The target was ribonuclease 3 (RNase III domain) from Ehrlichia chaffeensis, a member of an enzyme family that cleaves double-stranded RNA. The site comprised an extended loop and neighbouring helical surface, and the binder was a nanobody, numbered here sequentially along its chain. All structures and binding outcomes described were computed, not measured.

Target sequence: IESISKIIKYNFKNPQLLNEALTHPSLVSKDTLKFNYERLEFLGDAVLNIVISEMLFNIFPKDTEGNLAKKKTALVCGNKLVEVAQSINLGQFIMMSDGERACGGINNFRNLENALEALIGAIYLDGG

Starting nanobody: QVQLQESGGGLVQPGGSLRLSCAASGSSISTYNMGWYRQAPGKQRELVAAISTVGYTKYADSVKGRFTISRDNAKNTVYLQMNSLKPEDTAVYYCTALLLNEDDVYWGQGTQVTVSS

In silico complex, binder last:
Amino acid sequence: IESISKIIKYNFKNPQLLNEALTHPSLVSKDTLKFNYERLEFLGDAVLNIVISEMLFNIFPKDTEGNLAKKKTALVCGNKLVEVAQSINLGQFIMMSDGERACGGINNFRNLENALEALIGAIYLDGG
Amino acid sequence: QVQLQESGGGLVQPGGSLRLSCAASGSSISTYNMGWYRQAPGKQRELVAAISTVGYTKYADSVKGRFTISRDNAKNTVYLQMNSLKPEDTAVYYCTALLLNEDDVYWGQGTQVTVSS
């Protein structure tokens, strides 16, 4: 269960980045030394878009920019991100308040999407 | 175990400035979230500022815009620049460090800051 590094096939040099990527805002108040995943989520969204855009550019050299944009939207949409997060059981690794957990936070689609993006951002900062 | 030693406290007039330093030893601070707490006489300890391993910061509302936390991992040191000081800022200031585990906040000995005429 503690093998998130094995599932994503990446070992963090800075384990605090992994911890932050898996920390739901419900667990963090402004008066602690802990940071939640929100800033990493912001960065991760940008990283995902650039990576997918480059991949599509190379795979579909005859596509118009409009067709590339449609393909990108389909690949990085929230539904697809949730599917990926579910496939690796990401929800069980997200640290959240008891209240958030009781409300189904482990399976909450927004939480899954946001944590996956945050994880991507953390990997980018740690490994480049 | 990381050990933390604060310096730079003292007596200053209202409106003045101080810079607190926190020298760490025993471990590199590069993998720690760092912060400053303060405790005024008769009051509860409060977080003043925190800085993440990647430089993201947060501040108590009462000090926002006046205090700046920074870290220099090469020197294993954390700083708190305190500007526009008010009598309400009078407290013992503690350097703190948090590794992955929530229960392992490390504390320095504290340094007194007194703001008075």

Initially, nanobody N33, Y37, A50 and CDR3 surrounded target loop residue L33, while CDR2 covered target F35. CDR3 also reached the target's helical P15, Q16 and N19. Each step edited the reference, the best design up to that point.

## Step 1: A50L, K58W

These CDR2 edits greatly decreased predicted affinity. A50 had lain against target L33 and F35, and K58 had hydrogen-bonded to the backbone of target S29, T32 and K34. The variant could not be placed reliably. Leucine may have crowded the loop, and tryptophan could hardly replace lysine's flexible amine.

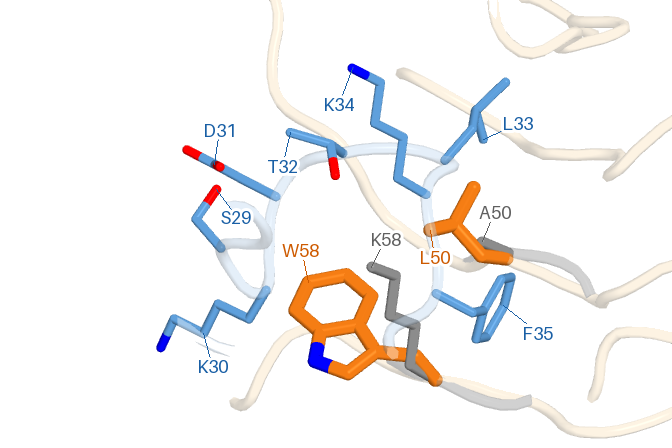
K58W and A50L, laid onto the earlier pose near target S29 to F35, with old side chains gray, new ones orange and target residues blue. Only one of the repeated predictions is pictured each time, with dashes for its possible hydrogen bonds; only those that persist from model to model count as bonds in the text.

## Step 2: L98N, L99S

With these CDR3 edits, the modelled interaction was essentially unchanged. N98 kept the backbone hydrogen bond to target Q16 and the contact with target L33, but lost target K34. Position 99 only grazed that glutamine before and after, so neither leucine appeared essential.

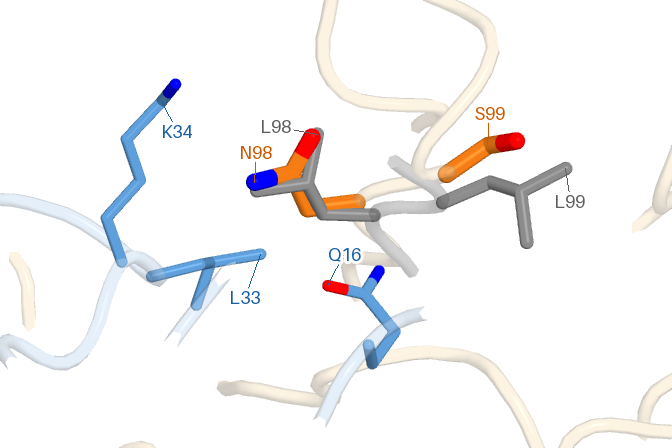
L98N and L99S beside target Q16, L33 and K34.

## Step 3: A50P, Y56I

This CDR2 pair underperformed in silico. A50 had contacted target L33 and F35, and Y56 target F35 and R39, but the new contacts were uncertain. Proline may have distorted the strand, or branched isoleucine may have fitted poorly.

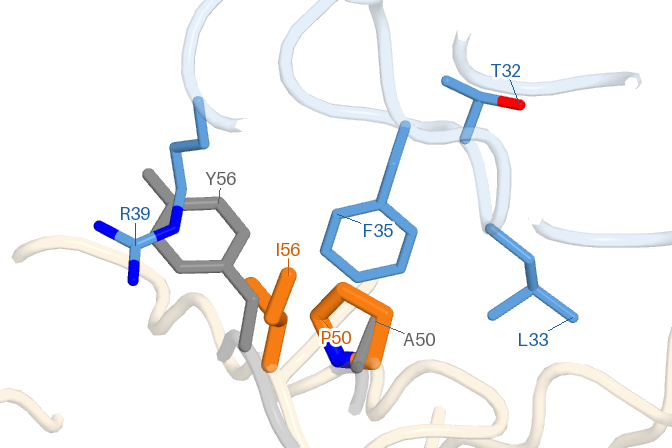
A50P and Y56I with target L33, F35 and R39.

## Step 4: A97D, L100H

Predicted affinity fell sharply with these CDR3 edits. A97 had been at the fringe of target L33, and L100 had rested against target P15, Q16 and N19. No dependable pose emerged. A charge near the target leucine was a plausible cost, although the histidine's effect was not separable.

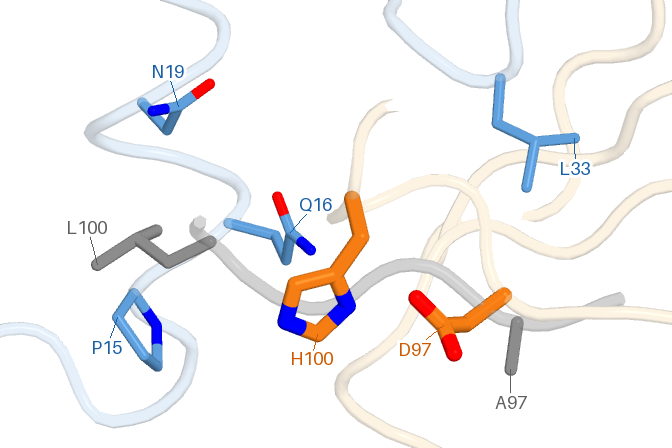
L100H and A97D laid onto the earlier pose, with target P15, Q16, N19 and L33.

## Step 5: N33Q, K58E

The modelled interaction became much weaker when N33Q in CDR1 was paired with K58E. N33 had hydrogen-bonded to the backbone of target L33 and touched target F35. The variant's placement was unresolved, but the longer glutamine may have mispositioned the amide, and glutamate could not donate lysine's hydrogen bonds.

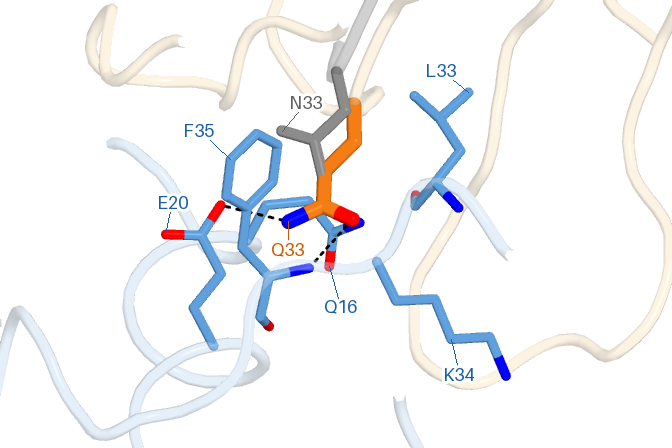
N33Q near target L33, K34 and F35.

## Step 6: G35E, L100I

G35E in CDR1 with L100I in CDR3 underperformed badly in silico. G35 had only brushed target L33, while L100 had covered the target's P15 helix. With no trustworthy pose, the cause remained unclear, though glutamate may have put bulk and charge where there was little room.

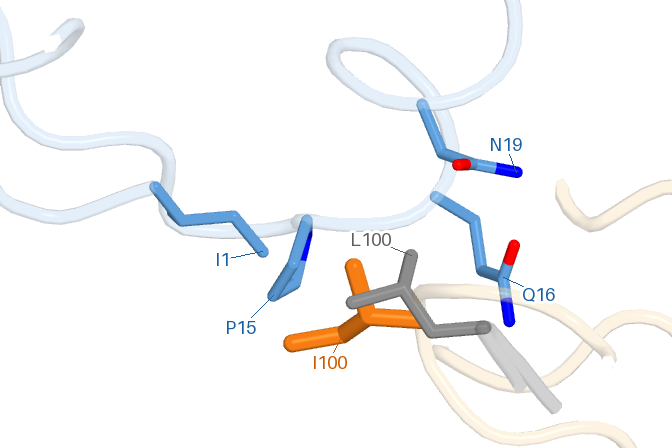
L100I beside target P15, Q16 and N19.

## Step 7: T31V, S52G, Y56K, A97P

Together, these edits across the CDRs caused a large decrease in predicted affinity. S52 and Y56 had contacted target F35, whereas T31 and A97 had been peripheral. The complex was poorly defined. Lysine may have been repelled by target R39, and glycine or proline may have altered the backbone.

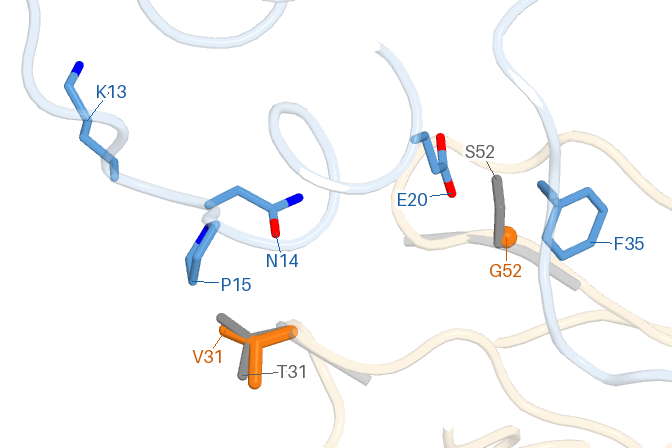
T31V and S52G laid onto the earlier pose, near target N14, P15 and F35.

## Step 8: Y56I, K58E

Combining these CDR2 edits weakened the modelled interaction. Y56 and K58 had both touched target F35, and their replacements could not be located with confidence. Glutamate would presumably repel the backbone carbonyls that suited lysine, but neither edit was tested alone.

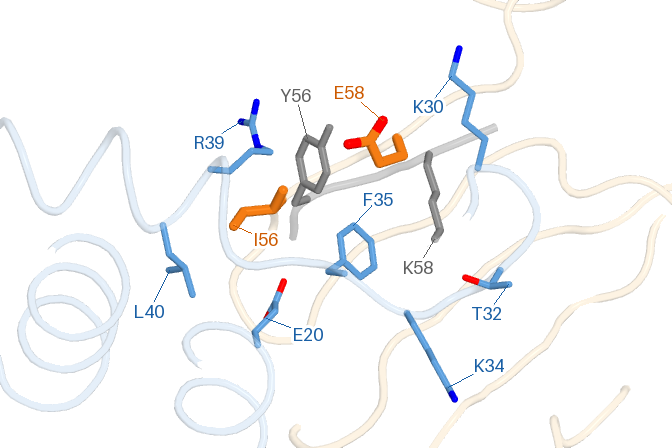
K58E and Y56I with target T32, K34, F35 and R39.

## Step 9: N33T, K58N

Predicted affinity dropped steeply with this pair. Both original nanobody residues had hydrogen-bonded to the target loop's backbone. The variant gave no reliable geometry, and its side chains, although polar, may have been too short to reach those partners.

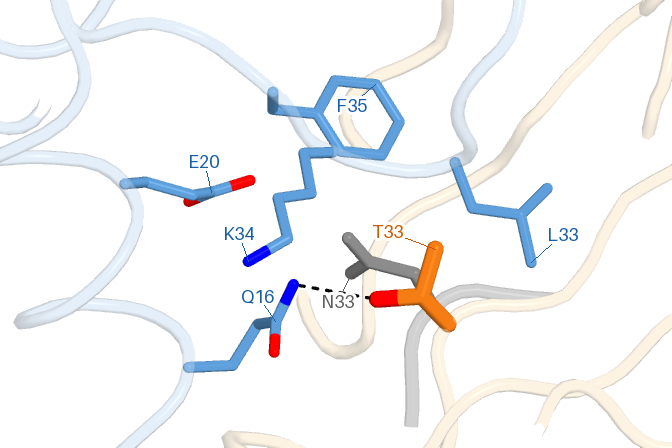
N33T near target L33, K34 and F35.

## Step 10: T96V, L100M

These CDR3 edits performed about as well as the reference in silico and were not retained. Nonpolar V96 met target L33 more fully than threonine had. M100 exchanged contact with target P15 for target K34, kept target Q16 and N19, and formed a backbone hydrogen bond to that glutamine. The rearrangement brought no evident net benefit.

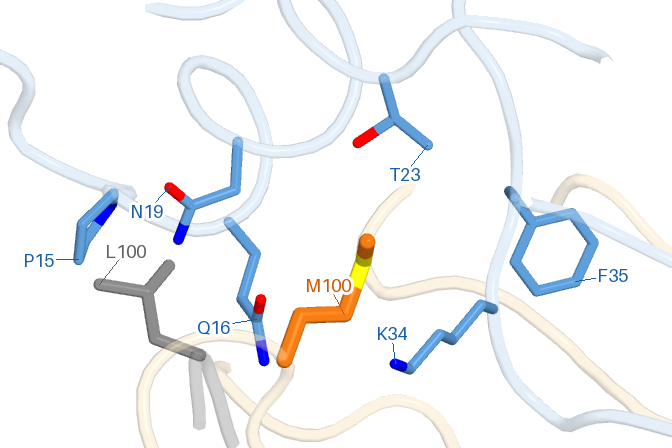
L100M with target P15, Q16, N19 and K34.

## Step 11: T31I, Y56A

Predicted affinity increased with T31I in CDR1 and Y56A in CDR2, and the variant became the reference. Position 31 stayed marginal, near target N14 and Q16. A56 still touched target F35 and R39, so those contacts did not require an aromatic ring. A small side chain may have fitted more easily, but the contacts did not explain the gain or assign it to either edit.

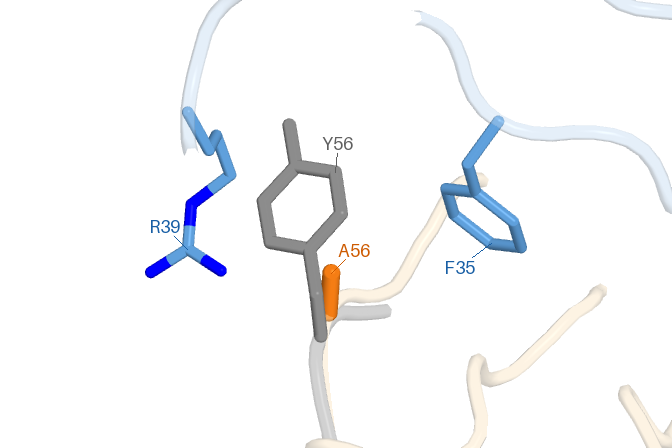
Y56A beside target F35 and R39.

## Step 12: G35Y, I51M

G35Y in CDR1 and I51M in CDR2 made the modelled interaction far weaker. The original residues had only skirted target L33 and F35, respectively, and the new arrangement was indeterminate. As in step 6, enlarging nanobody G35 may have taken space needed by the target leucine.

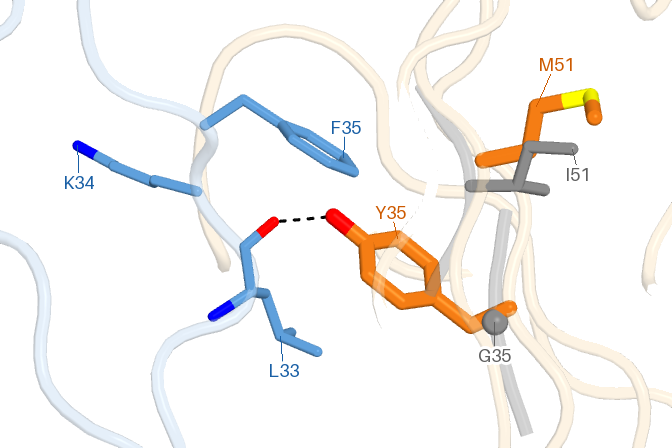
G35Y and I51M near target L33, K34 and F35.

## Step 13: K58R, L99F

This pair outperformed the reference in silico and replaced it. R58 kept hydrogen bonds to the backbone of target T32 and K34 and touched target K30, but lost target S29 and F35. In CDR3, F99 settled against target P15, where leucine had only grazed target Q16. Nanobody N33 also gained contact with that glutamine. Aromatic rings pair well with proline, which may have contributed.

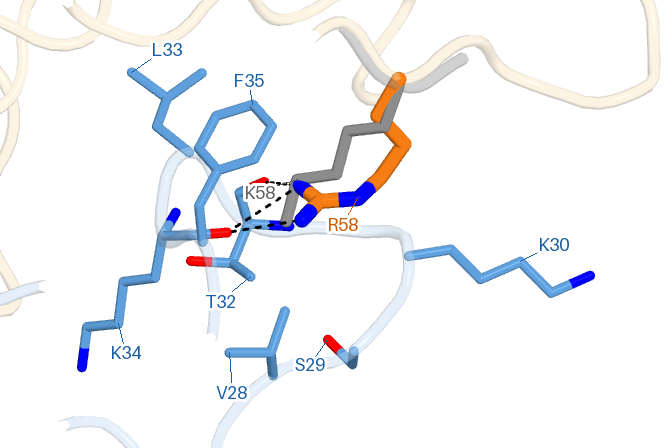
K58R along the target loop from V28 to F35.

## Step 14: R58K, L98H, L100G, E102D

The modelled interaction grew stronger with these edits, and all were carried forward. The restored K58 regained its hydrogen bond to target S29 and its contact with target F35. In CDR3, H98 kept leucine's contacts with target L33 and K34 and recovered the backbone hydrogen bond to target Q16. G100 gave up target P15 and N19 but retained its own backbone bond to Q16, while position 102 stayed peripheral.

Nanobody F99 now also touched target Q16, and V105 regained target L33. Glycine may have let CDR3 settle closer, although no edit was isolated.

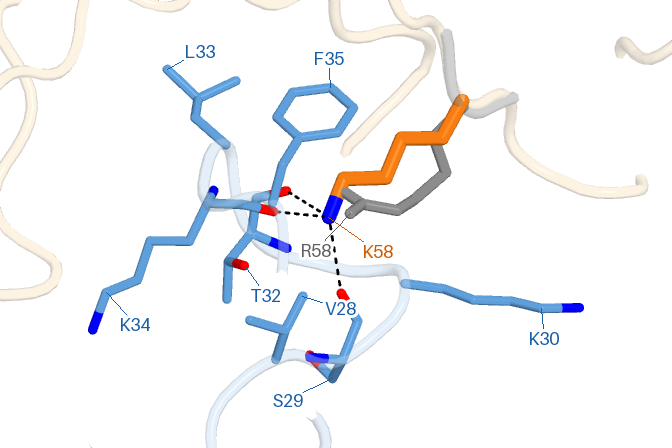
R58K with target S29, T32, K34 and F35.

## Step 15: I31Y, F99Y

Introducing these tyrosines decreased predicted affinity. Y31 made fuller contact with target N14, but Y99 lost target P15 and kept only Q16. Nanobody N33 also lost its packing against target Q16 and L33. The bulk at 31 or the hydroxyl at 99 may have shifted the CDRs.

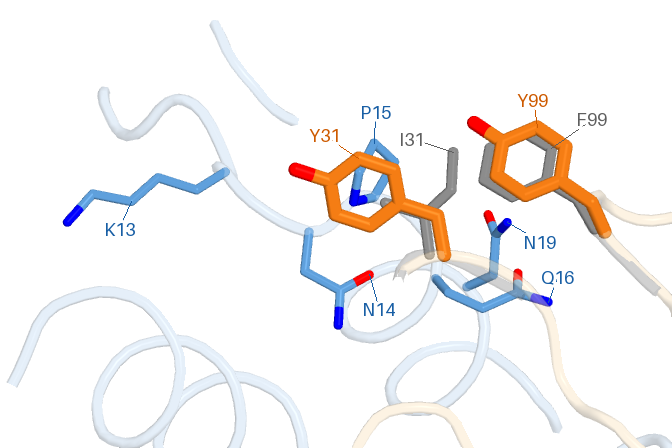
I31Y and F99Y near target N14, P15 and Q16.

## Step 16: S52T, T57I, F99K, N101V

This CDR2 and CDR3 variant underperformed by a wide margin in silico. S52 had contacted target F35, with T57 at its edge. F99 had covered target P15 and Q16, and N101 had touched target M95 and formed a backbone hydrogen bond to target K34. No credible pose was obtained. Loss of the ring and crowding by branched side chains were both possible causes.

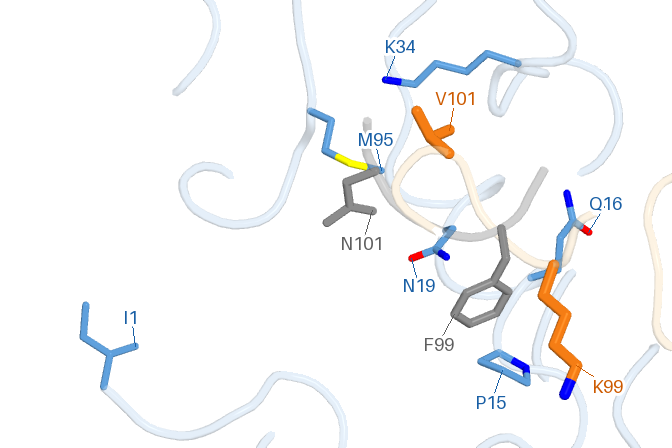
N101V and F99K with target P15, Q16, K34 and M95.

## Step 17: S30Y, K58Y

A much weaker modelled interaction followed S30Y in CDR1 and K58Y in CDR2. S30 had made little contact with target N14, whereas K58 had held the target loop's backbone. The variant's position was uncertain, but a rigid ring probably could not reproduce lysine's hydrogen bonds.

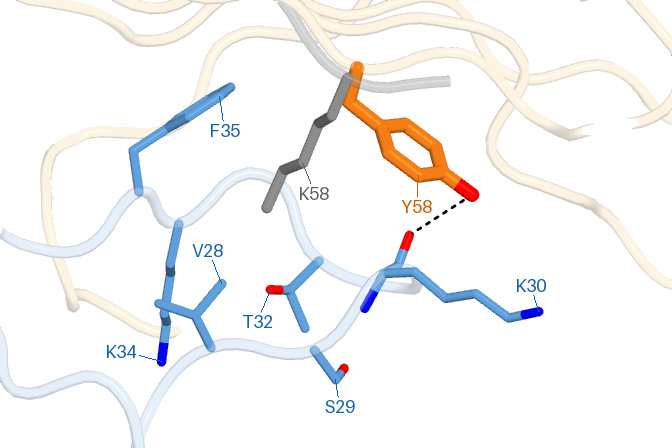
K58Y near target S29, T32, K34 and F35.

## Final design and interface preferences

The step 14 design was the overall best, with much higher predicted affinity than the start and a confidently modelled interface. It carried T31I, Y56A, L98H, L99F, L100G and E102D.

Final nanobody: QVQLQESGGGLVQPGGSLRLSCAASGSSISIYNMGWYRQAPGKQRELVAAISTVGATKYADSVKGRFTISRDNAKNTVYLQMNSLKPEDTAVYYCTAHFGNDDDVYWGQGTQVTVSS

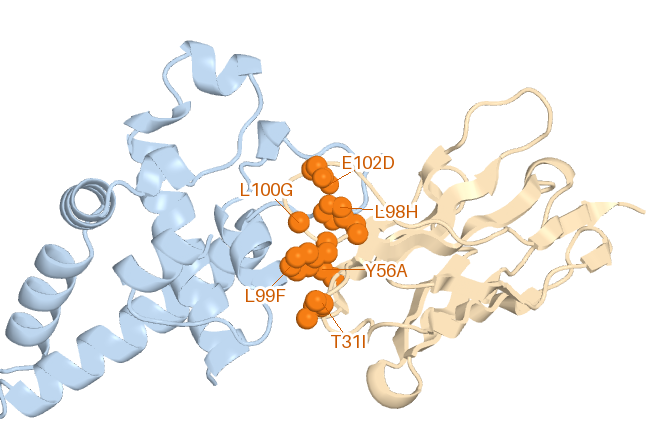
The final complex, with the target pale blue, the nanobody pale orange and side chains that differ from the start as orange spheres.

The predictions favored a nanobody that enclosed target L33 and F35 while hydrogen-bonding to their loop's backbone. Asparagine at nanobody position 33 and a long, positively charged donor at 58, lysine or arginine, supplied such bonds. Small residues at 35, 50, 52 and 56 suited this region. Nanobody D61 and D103 formed salt bridges with target K30 and K34, respectively, but were never varied.

At the target helix, the predictions favored nanobody F99 against target P15, with backbone hydrogen bonds from positions 98 and 100 to target Q16. Position 98 tolerated polar side chains, and 100 needed none. Because edits always came in groups, the features to avoid were inferred: bulk at nanobody 35 or 50, charge or proline at 97, replacement of N33, and acidic, short or aromatic residues at 58.